Substitutions in a minibinder against a Reichenbachiella lipocalin family protein

Target, a lipocalin family protein from Reichenbachiella sp.: MEKFRPTLNRTIYILLAVVLLVSCKDDEDPVIDKANLTGDTWTYDHADAGDQIASALVDAFLEGTQYTFNTDGSYVQLTTIFGEATVEGTWEYSQAMITLDAGEELEEVWEVIELSSTTLAYISTTVDDESGDESTVTFIYTR

Starting 65-residue binder: SYNFEINLEYDPDLGTTRVIVTVESEDLPDKVVRDTINTAIMGHQKAIKIEKIGVTVIVTIRPKQ

Predicted starting complex, target first:
């Protein structure tokens, strides 16, 4: 079974982050707990691609998408972009990174920024093979 | 920002999906066209047809083989 993901964006993002020193000392980091990953099914909620049209396109591709991660290292994806279909594969977790289908052509690497009992949030970065442009999108799943 | 509508239409006979983006303005900005094409062919899909009809871009995609 093949896995389908939209991964290209030609918009060039230059992001400069300025962190205020004082406020950082009182903030708590979001929950990232691997034990929350497996079990109940994650349902796609929304994406933030830094642009209203780009975010809406990602939402259109992923509406109704679900992931279930099993303790044996397998996952099941329900996808709808080419009709409703089930995709199966493998997952690995290391240092707040989820790797789907490691070593395979359609390998994905997710940078986890929240993994609580109700929220899976991650960043995925893609590079256009022809232009070299990078796209970064934040994905939110809930249960 | 733009007012727009996005629809995906899957054709089970052909195994393709149409990505249909419509903008409220008579001028469809180049950014919208590029973003639509680039998103439609992101890593796992192959664009097989691209049409621009006034305020509408239609990109027909299929799974990468």
């Amino acid at each position: 079974m093949e896995k389908f993901r939209p991964t290209l964006n030609r918009t060039i993002y230059i992001l400069l982050a300025v962190v205020l020193l004082v406020s950082c000392k009182d903030d708590e980091d979001p929950v990232i707990d691997k034990a929350n990953l497996t079990g109940d099914t994650w349902t796609y909620d929304h994406a933030d691609a830094g642009d209203q049209i780009a975010s809406a396109l990602v939402d259109a591709f992923l509406e109704g998408t679900q992931y279930t991660f099993n303790t044996d290292g397998s996952y099941v994806q329900l996808t709808t972009i080419f009709g409703e279909a089930t995709v199966e594969g493998t997952w690995e977790y290391s240092q707040a990174m989820i790797t789907l289908d490691a070593g395979e052509e359609l390998e994905e690497v997710w940078e986890v920024i929240e993994l609580s009992s109700t929220t899976l949030a991650y960043i995925s970065t893609t590079v256009d093979d022809e232009s070299g442009d990078e796209s970064t999108v934040t994905f939110i799943y809930t249960r | 920002s733009y007012n727009f509508e996005i629809n995906l239409e899957y054709d089970p006979d052909l195994g393709t999906t149409r990505v249909i983006v419509t903008v409220e303005s008579e001028d469809l900005p180049d950014k919208v066209v590029r973003d639509t094409i680039n998103t439609a062919i992101m890593g796992h899909q192959k664009a097989i047809k691209i049409e621009k009809i006034g305020v509408t871009v239609i990109v027909t995609i299929r799974p990468k083989q």

The site centred on a largely hydrophobic helical stretch of the target (I53, A56, L57, A60, F61) and a loop carrying I81 and F82, with acidic residues such as D51, E108 and D129 around it. Nothing was measured here: every structure and outcome came from a prediction model. Each mutant was made from, and compared with, the best design up to that point, called the baseline.

1. Q45M changed a glutamine in the binder's third strand that rested against target F82. The mutant was predicted to perform far worse than the baseline. The model could not place it reliably on the target, leaving no contacts to interpret. The polar amide may have mattered in a way that a hydrophobic methionine could not reproduce.

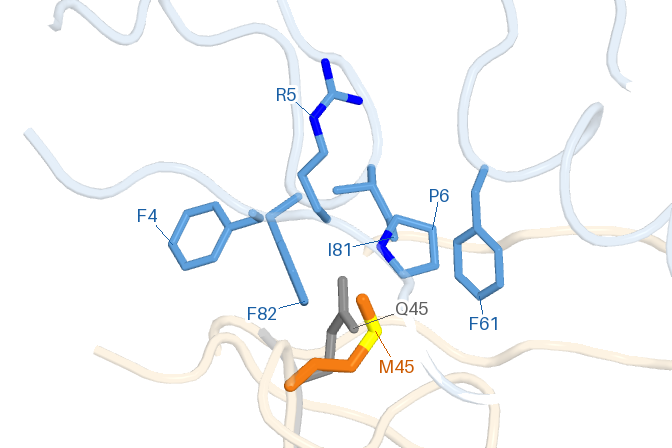
Q45M overlaid on the earlier pose near target F61, I81 and F82, with the old side chain gray, the new one orange and target residues blue. Each close-up shows one of several predicted models, with close polar atoms joined by dashes; the discussion ignores those that don't recur across predictions.

2. I50T replaced an isoleucine, also in strand 3, that had no consistent contact with the target. Carrying it, the binder was expected to attach less firmly. It adopted a different pose, with T50 just grazing target V87. Swapping a hydrophobic side chain for a smaller, polar one may have acted indirectly, through the binder's own structure.

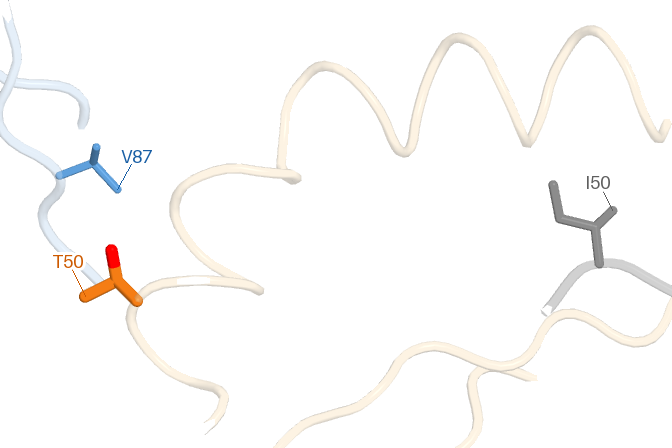
I50T near target V87, with the old binder overlaid on the new pose.

3. I41Q put an amide on the binder's helix, where the isoleucine made no lasting target contact. The modelled complex formed far more readily, and this mutant became the baseline. Q41 only brushed target D128 and E130, but the pose shifted: binder H44 now lay against target E108 and hydrogen-bonded to it, and binder I61 reached target I81. Glutamine probably suited this acidic edge better than isoleucine, allowing a better fit overall.

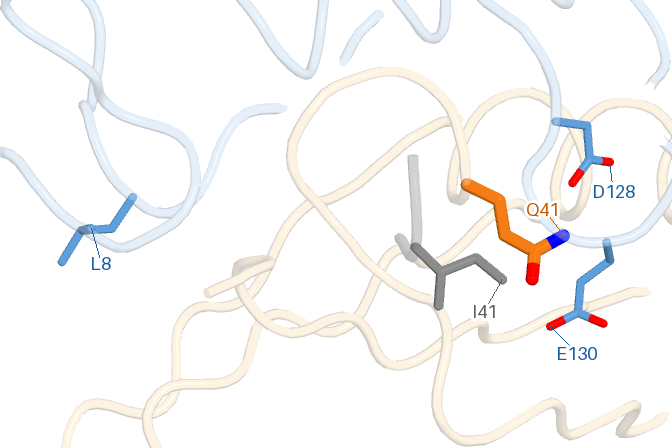
I41Q with target L8, D128 and E130.

4. T17V removed the hydroxyl from a strand 2 threonine that hydrogen-bonded to the backbone of target I81 and touched F82. Predicted binding was essentially unaffected, so the baseline stayed. V17 sat against both target residues without the hydrogen bond. Valine has nearly the shape of threonine, which suggested that fit counted for more than the bond.

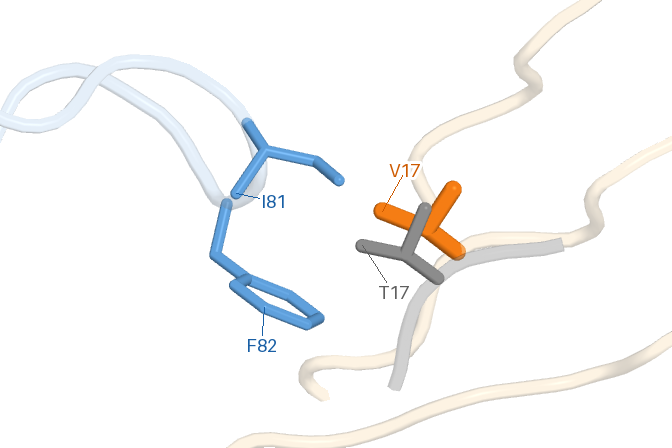
T17V with target I81 and F82.

5. K31N replaced a helix lysine that formed a salt bridge with target D51. The computed binding call was no real change, and lysine was kept. N31 found no steady partner. The salt bridge seemed dispensable in this design, perhaps because charge pairs exposed to water often contribute little.

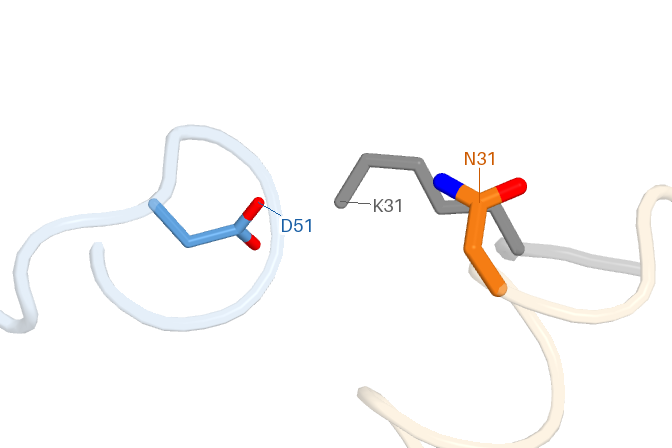
K31N with target D51.

6. F4A cut back a binder loop phenylalanine that lay against target I53 and A56. The mutant was predicted to perform on par with the baseline and was not kept. A4 hardly reached I53, while binder L8 picked up target I81 and binder I61 picked up target F61. Those contacts may have compensated, or the ring may have added little.

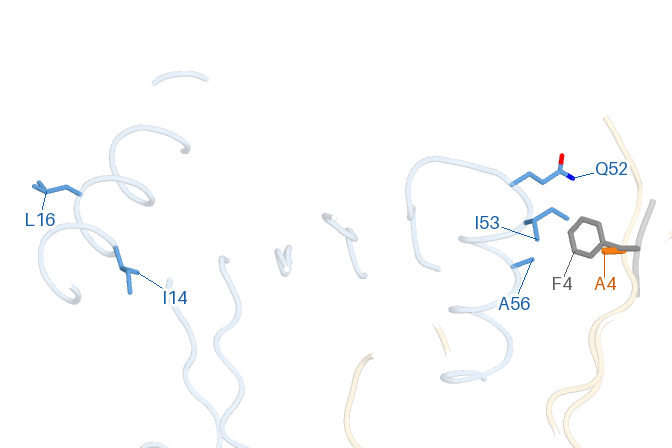
F4A with target Q52, I53 and A56.

7. F4L put a branched aliphatic side chain in place of the same ring, beside target I53 and A56. The binder was expected to attach about as firmly, and F4 stayed. L4 held on to I53 but not A56. Together with the alanine mutant, this suggested that position 4 tolerated a wide range of nonpolar sizes.

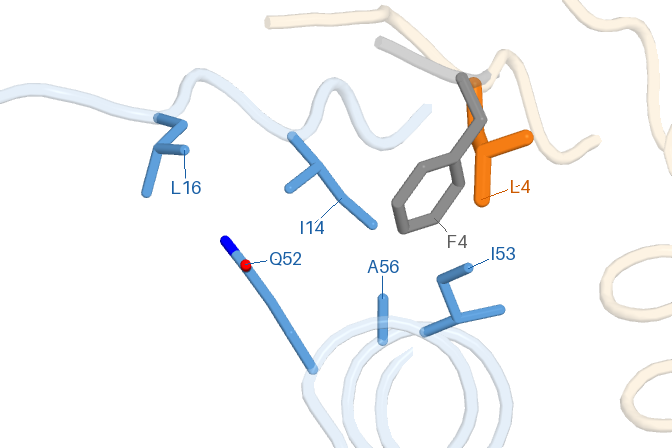
F4L with target Q52, I53 and A56.

8. P63V replaced a proline in the binder's fourth strand that leaned on target F82. The complex was predicted to form far less readily, and no reliable pose emerged. Valine is also nonpolar, so the loss may have come from giving up proline's ring shape or its restraint on the backbone.

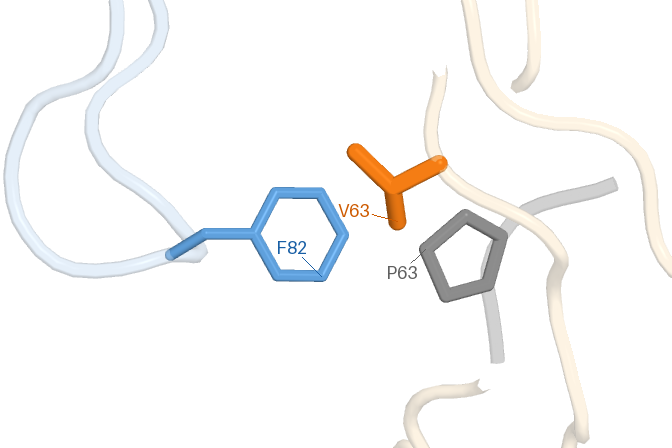
P63V with target F82.

9. V19F enlarged a strand 2 valine that touched target F61. Modelled binding was about the same, so valine remained. F19 reached target L57 as well as F61, and binder I6, L8 and V21 gained contacts, while binder I61 lost target I81. There was apparently room for a ring, but the extra contacts brought no clear benefit.

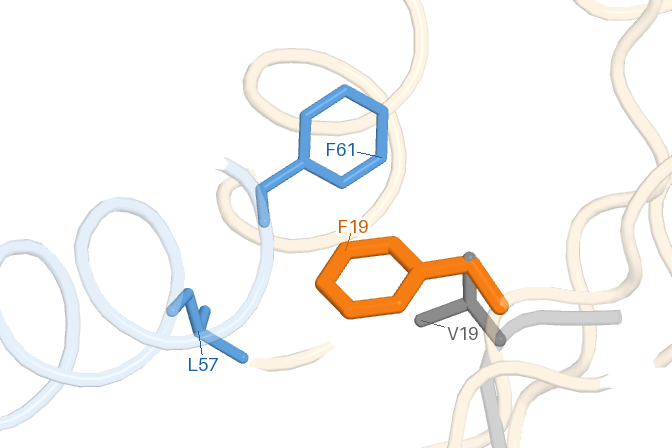
V19F with target L57 and F61.

10. T17L returned to the threonine that touched target F82 and hydrogen-bonded to the I81 backbone. The predicted call was a large loss. The binder took a different pose, with L17 against target F61 and F82. Valine had given up the same hydrogen bond at no cost, so the likelier problem was leucine's greater length and different branching.

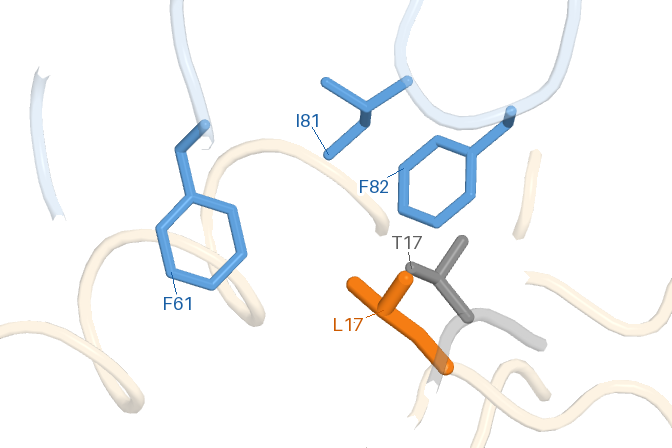
T17L with target F61, I81 and F82.

11. T22E introduced a negative charge in strand 2, at a threonine with no regular target contact. The mutant was predicted to perform far worse than the baseline. The pose shifted, yet E22 made no steady contact either, so the contacts did not explain the result. Repulsion from the acidic target or a disturbed strand were both possible.

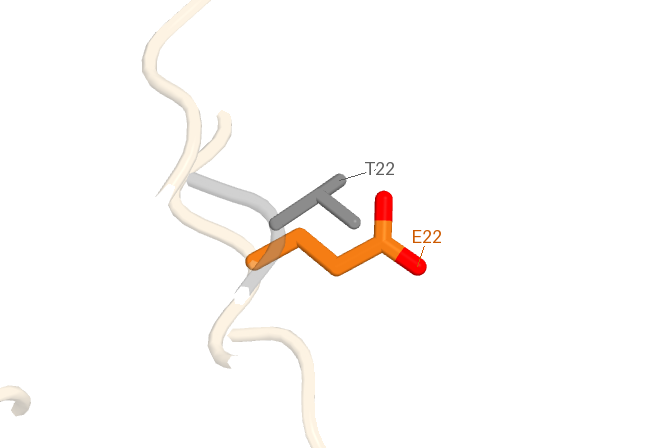
T22E, with no target residue close enough to be drawn.

12. I50T came up again, now on the binder carrying I41Q, where I50 still lacked any consistent target contact. This time the binder was expected to attach more firmly, and the mutant became the baseline. T50 stayed off the interface, but binder Y2 gained a backbone hydrogen bond to target Q52, and binder F4 also met Q52. Binder L8 traded target F61 for I81, and binder T39 left target L57. The effect looked indirect and, given mutant 2, dependent on the background.

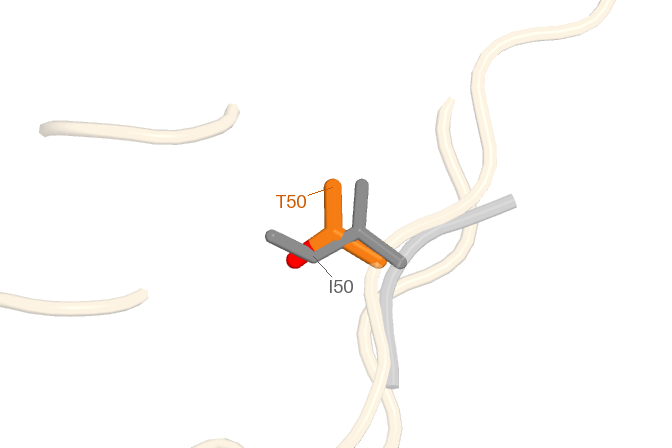
I50T, with no target residue near enough to show.

13. K31H put histidine in place of the lysine paired with target D51. The modelled complex formed less readily. H31 had no steady partner, and along the helix binder D35 lost target A54 and binder T36 lost target F61, though other contacts appeared. Asparagine had broken the salt bridge harmlessly on the previous baseline, so the altered seating of the helix, or the new background, may have been responsible.

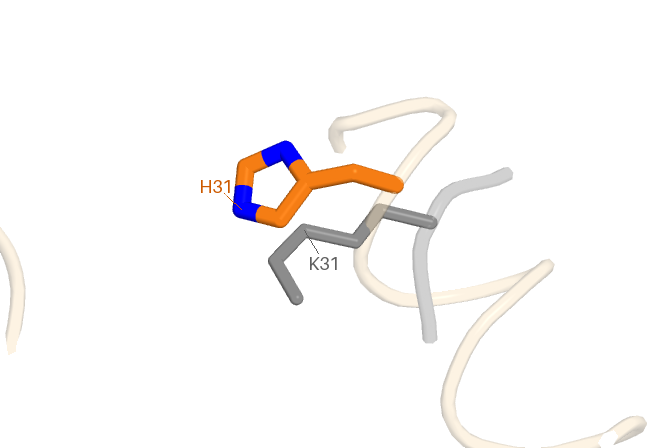
K31H, with the old binder overlaid on the new pose.

14. R62Y replaced a strand 4 arginine that only grazed target F82. Predicted binding was worse. Y62 did no more than graze F82 either, and the pose shifted, costing the same D35 and T36 contacts and a hydrogen bond that binder Q41 made to target D129 in this baseline. The harm probably came from that shift, though removing a positive charge against an acidic target could also have contributed.

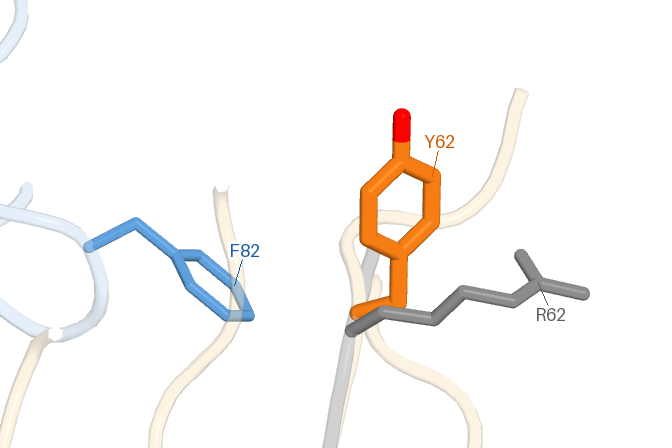
R62Y with target F82.

15. I61L moved the branch point of a strand 4 isoleucine nestled against target F61, I81 and F82. The computed call was no real change, and isoleucine stayed. L61 kept both aromatic partners but lost I81, and binder Q41 lost its bond to target D129. Either isomer seemed able to cover the two rings.

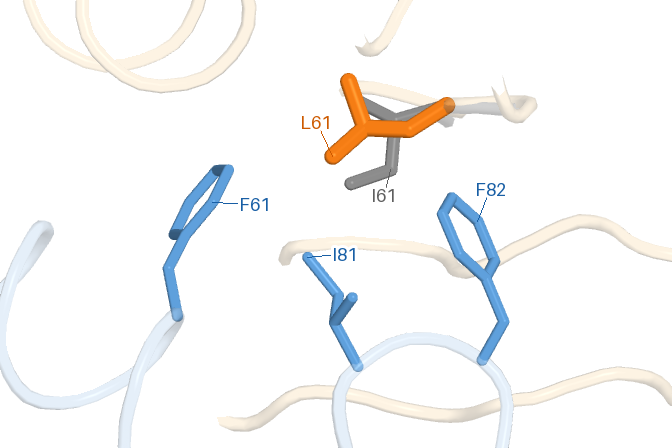
I61L with target F61, I81 and F82.

16. Q41K placed a positive charge where the helix glutamine hydrogen-bonded to target D129. The mutant was predicted to perform far worse than the baseline. Despite the acids nearby, K41 found no steady partner, and the pose shifted, with binder Y2, D35 and T36 all losing interactions. Mutant 15 had lost the D129 bond without penalty, so glutamine's advantage over both lysine and isoleucine probably lay in how it let the whole binder sit.

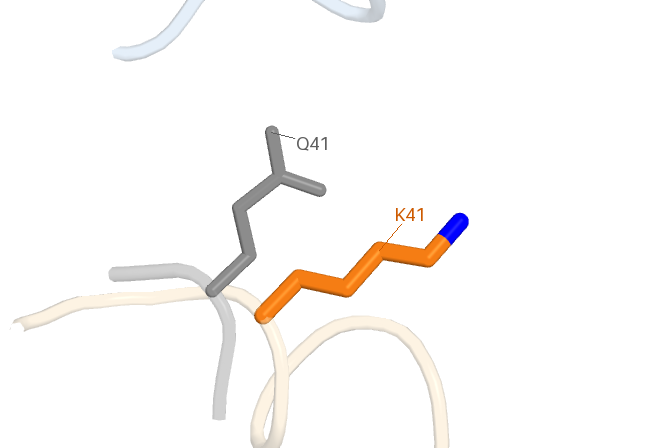
Q41K, with the old binder overlaid on the new pose.

The best design was mutant 12, I41Q+I50T, which had a confidently modelled interface and was predicted to bind far better than the starting binder: SYNFEINLEYDPDLGTTRVIVTVESEDLPDKVVRDTINTAQMGHQKAIKTEKIGVTVIVTIRPKQ

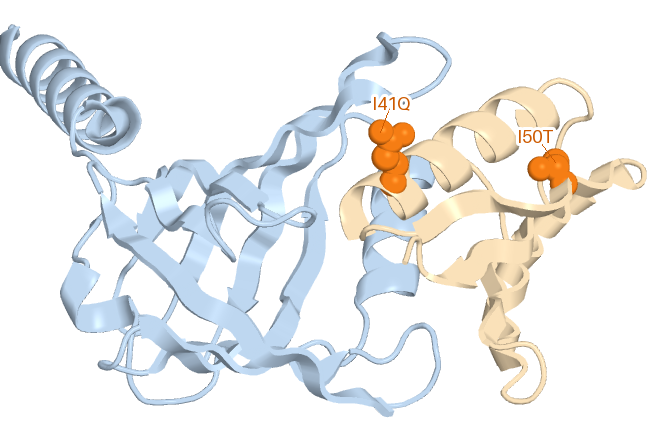
The final complex, with the target pale blue, the binder pale orange and the side chains changed from the start as orange spheres.

Overall, the predictions favored mostly nonpolar cover for the target's helical stretch and I81/F82 loop, supplied by binder Y2, F4, I6, L8, Y10, V19 and I61, with the binder's helix also resting on target F61. Size was flexible at binder positions 4 and 19, and leucine served at 61. Around target F82 the predictions were stricter, favoring a small beta-branched residue at binder position 17, glutamine at 45 and proline at 63. At the acidic edge they favored neutral, polar Q41 near target D129, with binder H44 against target L106 and E108. T50 helped only with Q41 present.

The substitutions to avoid, by these predictions, were T17L, T22E, Q41K, Q45M and P63V, and to a lesser degree K31H and R62Y. An extra contact or an opposite charge was no guarantee of a predicted gain, and positions that made little or no contact with the target could still change the whole pose.